# Side-chain swaps in a minibinder against gamma-glutamylcyclotransferase

A glutamate set among tyrosines is the landmark of this site on the target, gamma-glutamylcyclotransferase from a Planctomycetota bacterium. A 90-residue minibinder reaches it with its C-terminal tail. Every structure and outcome here reflects a computed view of the interface, with nothing measured at the bench.

Target sequence: MELYFAYGSNLWTGQMHRRCPSTKVEAVAALQGYRLWFPVQSQRWGGGVASIAEDADSRVEGVLYRISWGDLKEMDRYEGVHVGMYRRVEVPVHVQEEVNSAWTYISRVDEGAPFPTTGDYIGTILRGAIEHGLSEGWIRFLKDFPVRDQRADP

Starting binder: SEERLRRKFYEHLKRFLKSLQKLDANSGGLSDADKRETKSLISEVKKLIAIIEEYIRKGRPALPASVRQRVAAALARVMTFFAYLYGIDH

In silico complex, binder last:
Amino acid sequence: MELYFAYGSNLWTGQMHRRCPSTKVEAVAALQGYRLWFPVQSQRWGGGVASIAEDADSRVEGVLYRISWGDLKEMDRYEGVHVGMYRRVEVPVHVQEEVNSAWTYISRVDEGAPFPTTGDYIGTILRGAIEHGLSEGWIRFLKDFPVRDQRADP
Amino acid sequence: SEERLRRKFYEHLKRFLKSLQKLDANSGGLSDADKRETKSLISEVKKLIAIIEEYIRKGRPALPASVRQRVAAALARVMTFFAYLYGIDH
């Protein structure tokens, strides 16, 4: 069994269990030295979706799932690892005072302008953040995050 | 640095080219529109790789702004296409 740090739409267990039904929430966690940003355009969500980038003065909150290697390989497919979209990396996350090594996914794009994200996407992250009881500061950050809900008719 | 950015763009374009070429070779499940987009992306990515290789060969540390913008746009096009095809929505 492995540890998987989720900070995007998989933070919400409703979506995570749809993808990997056998995963279990282990703990809430934080990753120091990274910031949330939106380098990937998603047609499904209608806007930018999350990654994280190094930023010494920032941190990202999320959740640790206990996940099998088989489910982690399935996550690689969802994240487009084999086609060069995201890369699976190990990061040191904090659970209270302890540091744990966990897998996460980071976009291979680390430069350029971000895409505007949507209320539906941020709302999914926020739903997970509230579900797991992430910090009040992180929940406020998500609630206040700028969104652009563009509905272009074909 | 400018050279670091050039190297990252070059490696990313090459990685996407390999992925696009594999997709093109195994395109039986794609719609006609998706097959055309795959080939269009291969063509643009190959052109940009050739441009970057010329700058590397000449020892230039940076790409012109117009080339950087075109590369960023092409990478974004591929990312958007792959997110659509493979349901990548992180």

That glutamate is target Glu79. Beside it, binder helices 1 and 3 lie across the target stretches Val83 to Met85 and Arg108 to Glu111. Each mutant is made from the running best and compared with it.

## 1. Met79Ile

Binder Met79, in helix 3, rests against target Val40, Met85 and Val109. Met79Ile leaves the design a weaker binder in prediction. The mutant cannot be placed reliably on the target, so its contacts are unknown. A shorter, branched side chain may fit this hydrophobic patch poorly. Met79 stays.

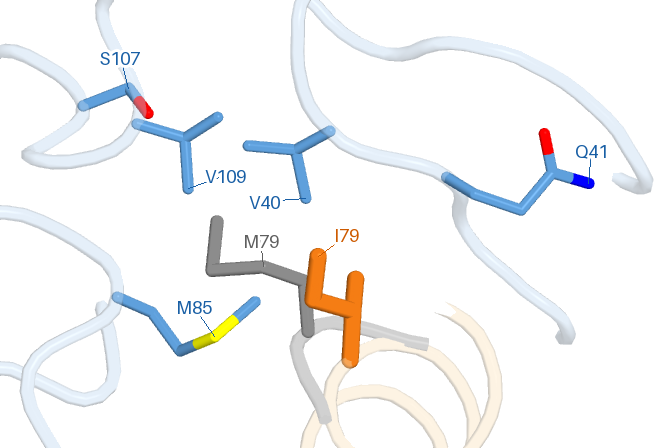
Met79Ile, with the old side chain in gray, the new one in orange, and target residues including Val40, Met85 and Val109 in blue. The close-ups each come from a single predicted structure, whose polar contacts are dashed; the text counts only contacts that most of the models share.

## 2. Tyr84Arg

Binder Tyr84, also in helix 3, lies against target Gln43. The predicted consequence of Tyr84Arg is greatly strengthened binding, and this mutant becomes the running best. Arginine still touches Gln43, while binder Lys8 and His12 gain contacts with target Glu111, and binder Phe16 with target Val109. A flexible, positive side chain may suit this polar spot and let helix 1 settle better.

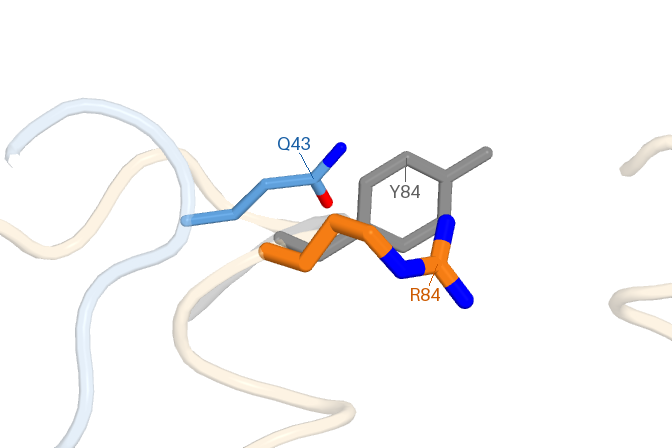
Tyr84Arg beside target Gln43.

## 3. Met79Trp

Tryptophan replaces the binder methionine that covers target Val40, Met85 and Val109. The computed call for Met79Trp is that binding is sharply down. The ring keeps those partners and adds target Tyr86, but binder Lys8 loses a salt bridge to target Glu111, and binder Phe9 and His12 lose contacts too. The extra bulk probably displaces helix 1, and the swap is dropped.

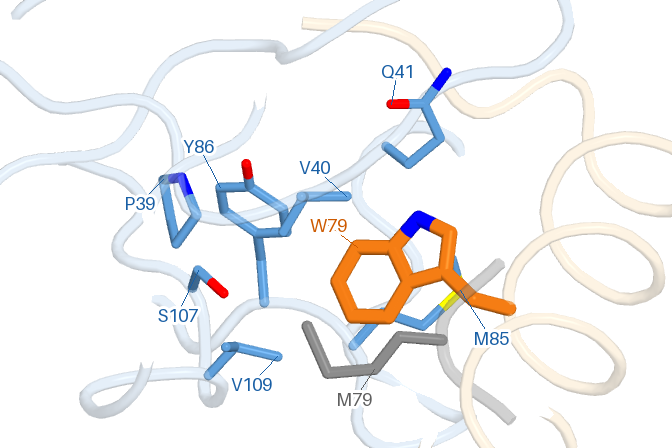
Met79Trp among target Val40, Met85, Tyr86 and Val109.

## 4. His90Gln

His90, the binder's last residue, hydrogen-bonds to target Tyr7 and Glu79 and touches Ala50, Tyr86 and Tyr105. His90Gln is estimated to leave binding about unchanged. Glutamine keeps the Tyr7 bond and the backbone bonds to target Ser9 and Tyr121. It gives up the Glu79 bond and the Tyr105 contact, which suggests neither is essential. The running best retains histidine.

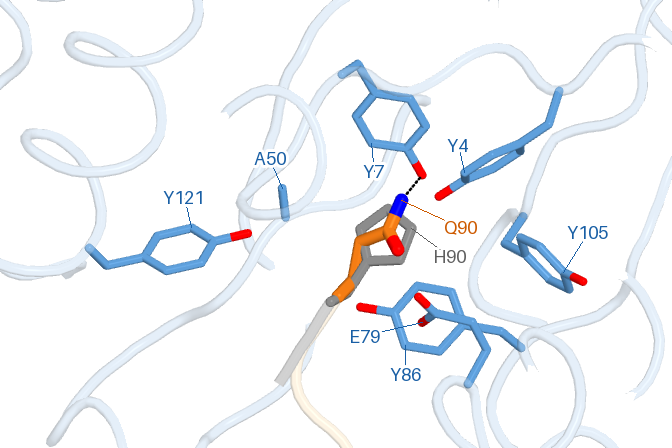
His90Gln with target Tyr7, Glu79, Tyr86 and Tyr105.

## 5. His90Asn

The same binder histidine, bonded to target Tyr7 and Glu79, now becomes asparagine. The expected effect of His90Asn is that binding gets stronger, and the swap is carried forward. Asparagine holds Tyr7 and adds a hydrogen bond to the backbone of target Ala50. Being one carbon shorter than glutamine, it seems to place its amide where that backbone can meet it.

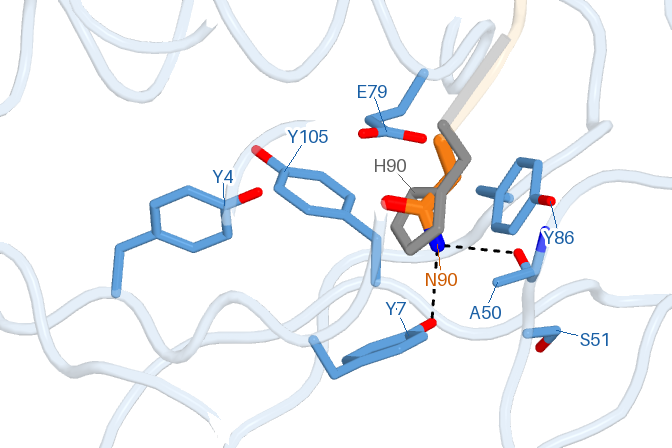
His90Asn with target Tyr7, Ala50, Glu79 and Tyr86.

## 6. Phe9Leu

Binder Phe9, in helix 1, leans on target Glu111. Phe9Leu leaves a much weaker binder, as modelled. Leucine only grazes Glu111, which also loses its packing with binder Lys8 and its hydrogen bond with binder His12. The larger aromatic ring may brace this whole cluster, and Phe9 is kept.

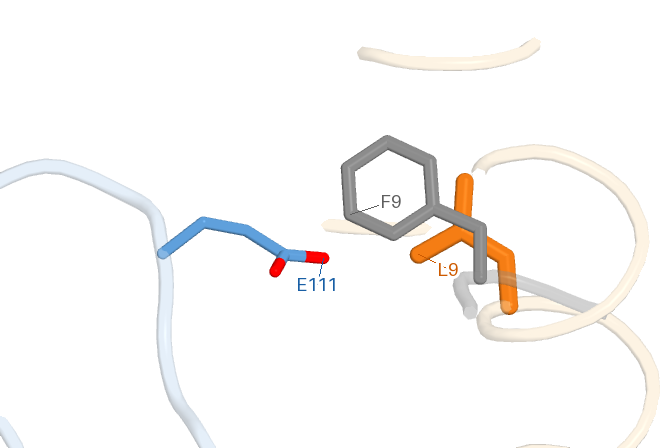
Phe9Leu next to target Glu111.

## 7. Ala76Arg

Binder Ala76, in helix 3, scarcely reaches target Phe115. The modelled consequence of Ala76Arg is roughly preserved binding. Arginine lies along Phe115 and hydrogen-bonds to the backbone of target Ala113, but binder Arg15 and Asn90 each lose a hydrogen bond. Gains and losses may cancel, and the swap is not adopted.

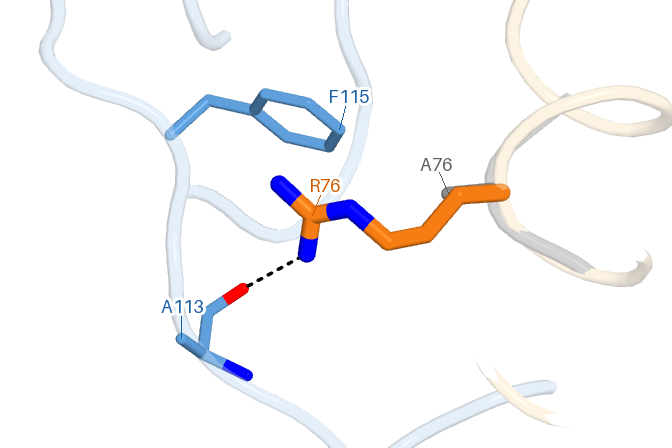
Ala76Arg near target Ala113 and Phe115.

## 8. His12Ile

From helix 1, binder His12 touches target Val109 and hydrogen-bonds to Glu111. The prediction for His12Ile is that binding is down. Isoleucine contacts target Arg108 instead, and binder Lys8 and Phe9 no longer press against Glu111. A purely hydrocarbon side chain cannot supply the hydrogen bond, which probably loosens the hold on this target loop. His12 stays.

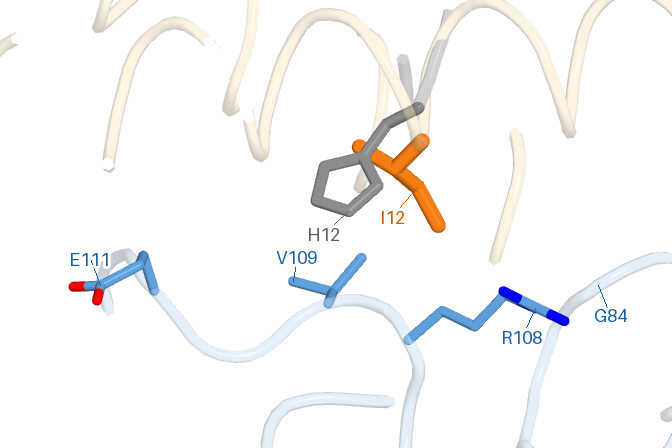
His12Ile with target Arg108, Val109 and Glu111.

## 9. Ser19Asp

Binder Ser19, further along helix 1, sits against target Val83 and hydrogen-bonds to its backbone. Ser19Asp is estimated to diminish binding severely, so it is discarded. No dependable arrangement of the complex emerges, leaving no contacts to explain the result. One possibility is that a larger, negative group is poorly tolerated so near a valine and backbone carbonyls.

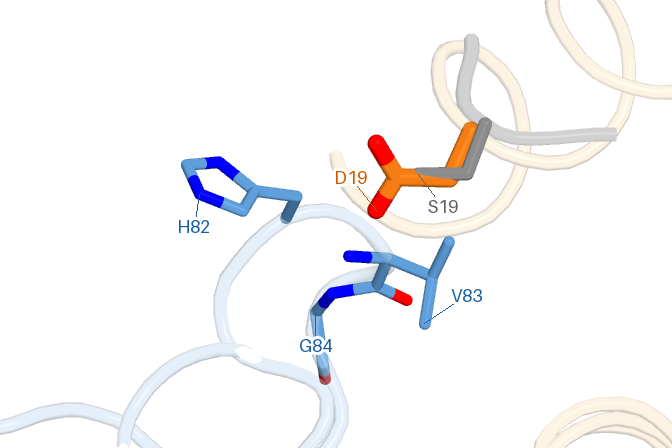
Ser19Asp beside target His82, Val83 and Gly84.

## 10. Ala72Leu

Binder Ala72, in helix 3, has no consistent contact with the target. The expected effect of Ala72Leu is stronger binding, making this the new running best. Leucine reaches target Glu111, which helix 1 already contacts. The longer side chain plausibly adds packing against the glutamate's carbon atoms, since even a charged residue offers some nonpolar surface.

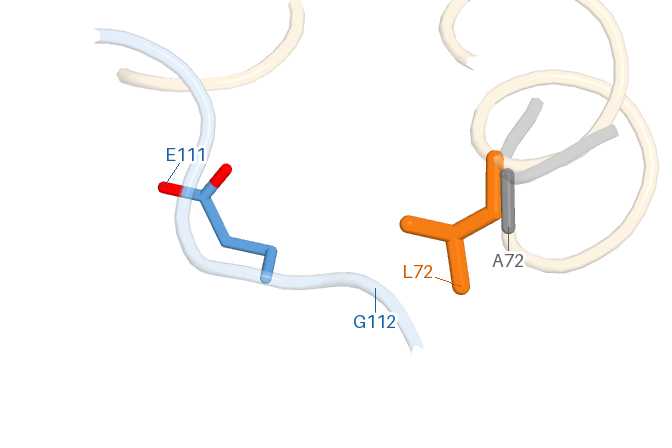
Ala72Leu near target Glu111 and Gly112.

## 11. Arg15Leu

Binder Arg15, in helix 1, lies against target Gly84 and Arg108, bringing two positive charges close together. Arg15Leu leaves the design a weaker predicted binder. Leucine touches both partners without the repulsion, but binder His12 shifts from target Val109 and Glu111 to Gly84 and Arg108, and binder Phe9 loses Glu111. That rearrangement may cost more than removing the charge saves. Arg15 remains.

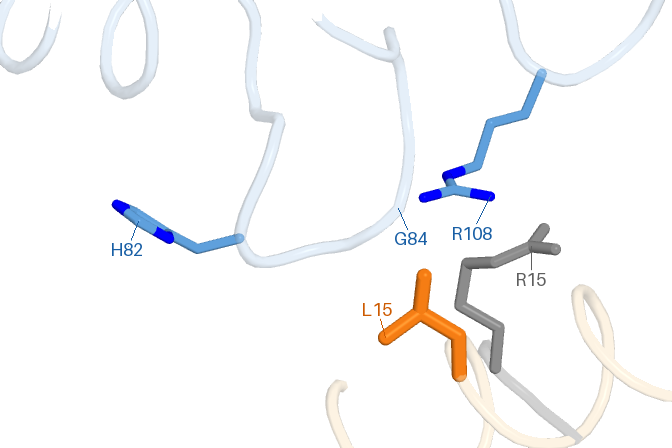
Arg15Leu with target His82, Gly84 and Arg108.

## 12. Asn90Tyr

At the binder's tip, Asn90 hydrogen-bonds to target Tyr7 and the Ala50 backbone. The computed consequence of Asn90Tyr is greatly weakened binding. Tyrosine loses both bonds and the contact with target Glu79, lying instead against target Val40, Ser42 and Val49 while still touching Tyr86. It appears too large for the polar niche, and asparagine is retained.

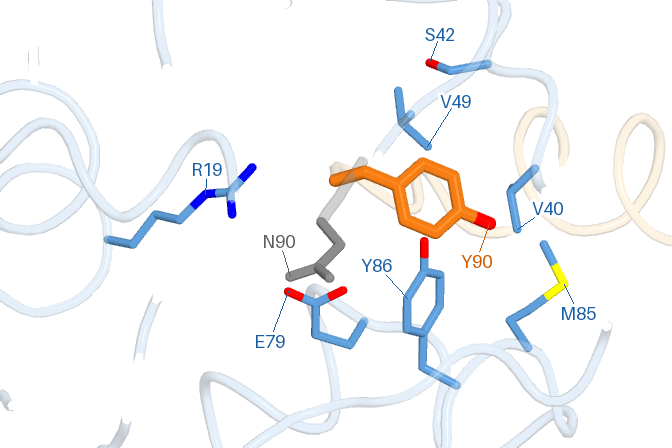
Asn90Tyr among target Val40, Ser42, Val49, Glu79 and Tyr86.

## 13. Ser19Ala

This swap removes the hydroxyl that links binder Ser19 to the backbone of target Val83. The modelled call for Ser19Ala is that binding is essentially flat. Alanine still nestles against Val83 without the hydrogen bond. Taken with the aspartate result, this suggests that being small and uncharged matters more than the bond. The running best keeps serine.

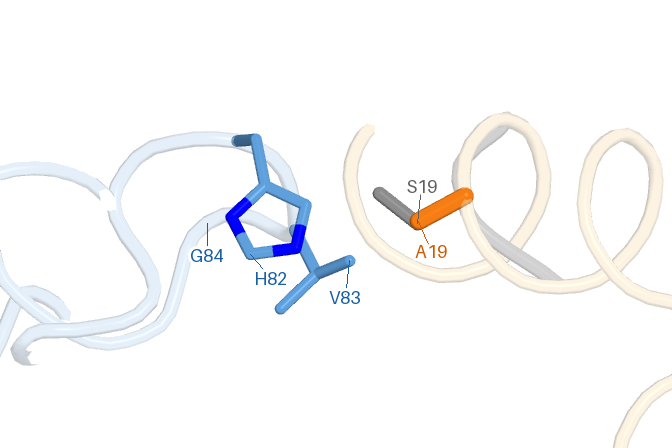
Ser19Ala beside target His82, Val83 and Gly84.

## 14. Arg84Lys

In the running best, binder Arg84 both touches and hydrogen-bonds to target Gln43. Arg84Lys is estimated to make no real difference to binding. Lysine keeps the contact but not the bond, so arginine's advantage over tyrosine probably comes from the charge or flexibility it shares with lysine. Arg84 stays.

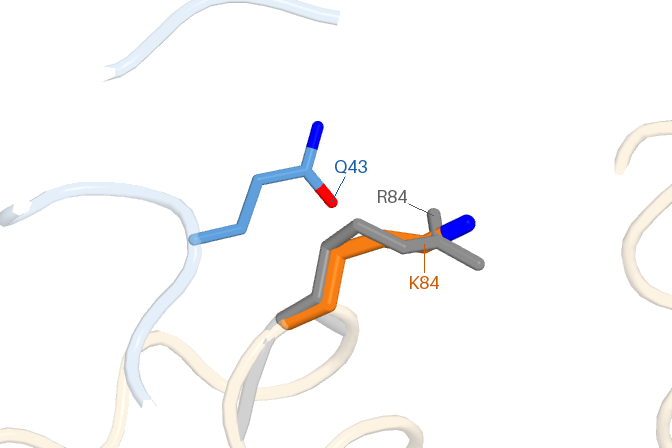
Arg84Lys beside target Gln43.

## 15. Met79Leu

Binder Met79 now rests on target Met85 and Val109. The predicted effect of Met79Leu is that binding gets far weaker, and the swap is set aside. Leucine meets the same two residues, and only the contact between binder Phe16 and target Met85 disappears. That hardly explains so large a drop, though a branched side chain may fit less closely than methionine.

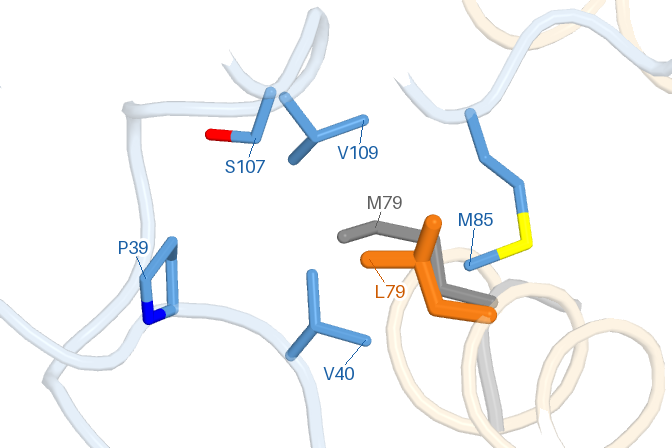
Met79Leu among target Val40, Met85 and Val109.

## 16. Met79Arg

Arginine takes the place of binder Met79 against target Met85 and Val109. Met79Arg leaves a much weaker binder by computation. Both contacts survive, but binder His12 trades target Val109 and Glu111 for Asp110, and binder Arg15 comes off target Gly84. Although arginine is long and flexible, its charge is probably costly on this hydrophobic patch. Methionine is kept.

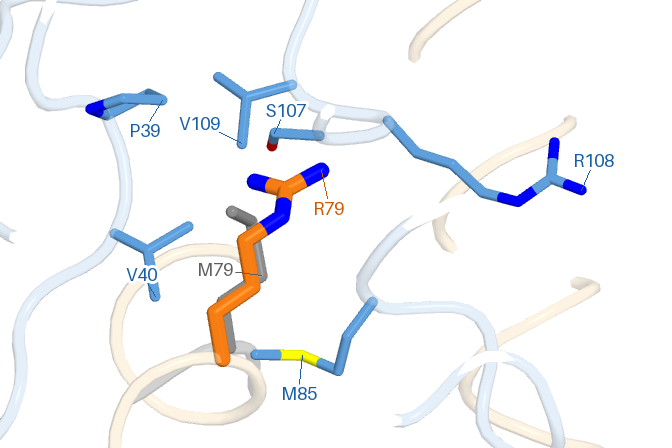
Met79Arg with target Val40, Met85, Arg108 and Val109.

## 17. Arg7Lys

Binder Arg7, in helix 1, makes no lasting contact with the target. The expected consequence of Arg7Lys is roughly preserved binding. Lysine finds no partner either, as befits a conservative change away from the interface. The swap is not carried forward.

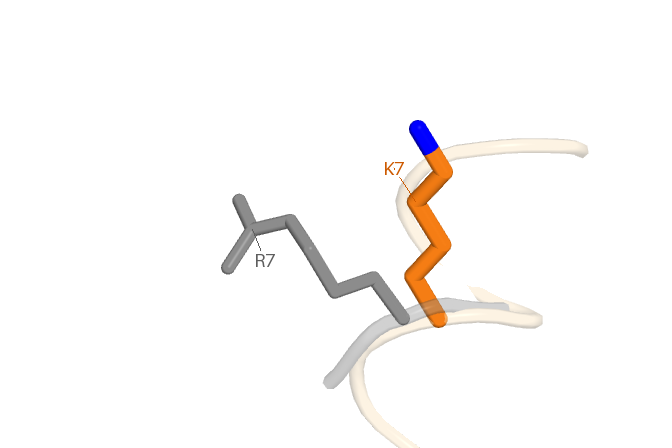
Arg7Lys, with no target residue near enough to draw.

## What this target wants from a binder

The overall best is mutant 10, which carries Tyr84Arg, His90Asn and Ala72Leu. It is predicted to bind far better than the starting design, and its interface is modelled with confidence.

Final binder: SEERLRRKFYEHLKRFLKSLQKLDANSGGLSDADKRETKSLISEVKKLIAIIEEYIRKGRPALPASVRQRVLAALARVMTFFARLYGIDN

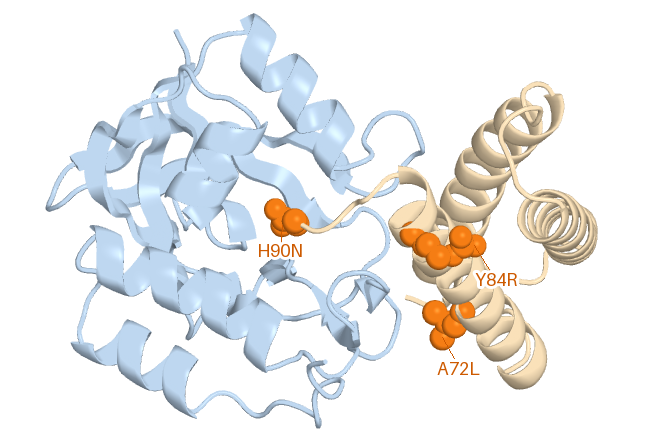
The final complex, with the target pale blue, the binder pale orange, and the side chains from Ala72Leu, Tyr84Arg and His90Asn as orange spheres.

In the binder's tail, the predictions favor a compact amide at position 90, where asparagine bonds to target Tyr7 and Ala50. Histidine and glutamine do less well, and tyrosine far less. Nearby, binder Ile88 covers target Met85 and Tyr86, and binder Asp89 forms salt bridges with target Arg19 and Arg44, though no mutant tests either position.

On binder helix 3, they favor methionine at 79 against target Met85 and Val109, a flexible positive residue at 84 beside target Gln43, and leucine over alanine at 72. On helix 1, they favor Phe9 and His12 against target Glu111, Arg15 despite the neighboring like charge, and a small neutral residue at 19.

The changes the predictions disfavor are branched, bulky or positive replacements for binder Met79, aspartate at 19, a large ring at 90, and swaps that draw helix 1 away from target Glu111.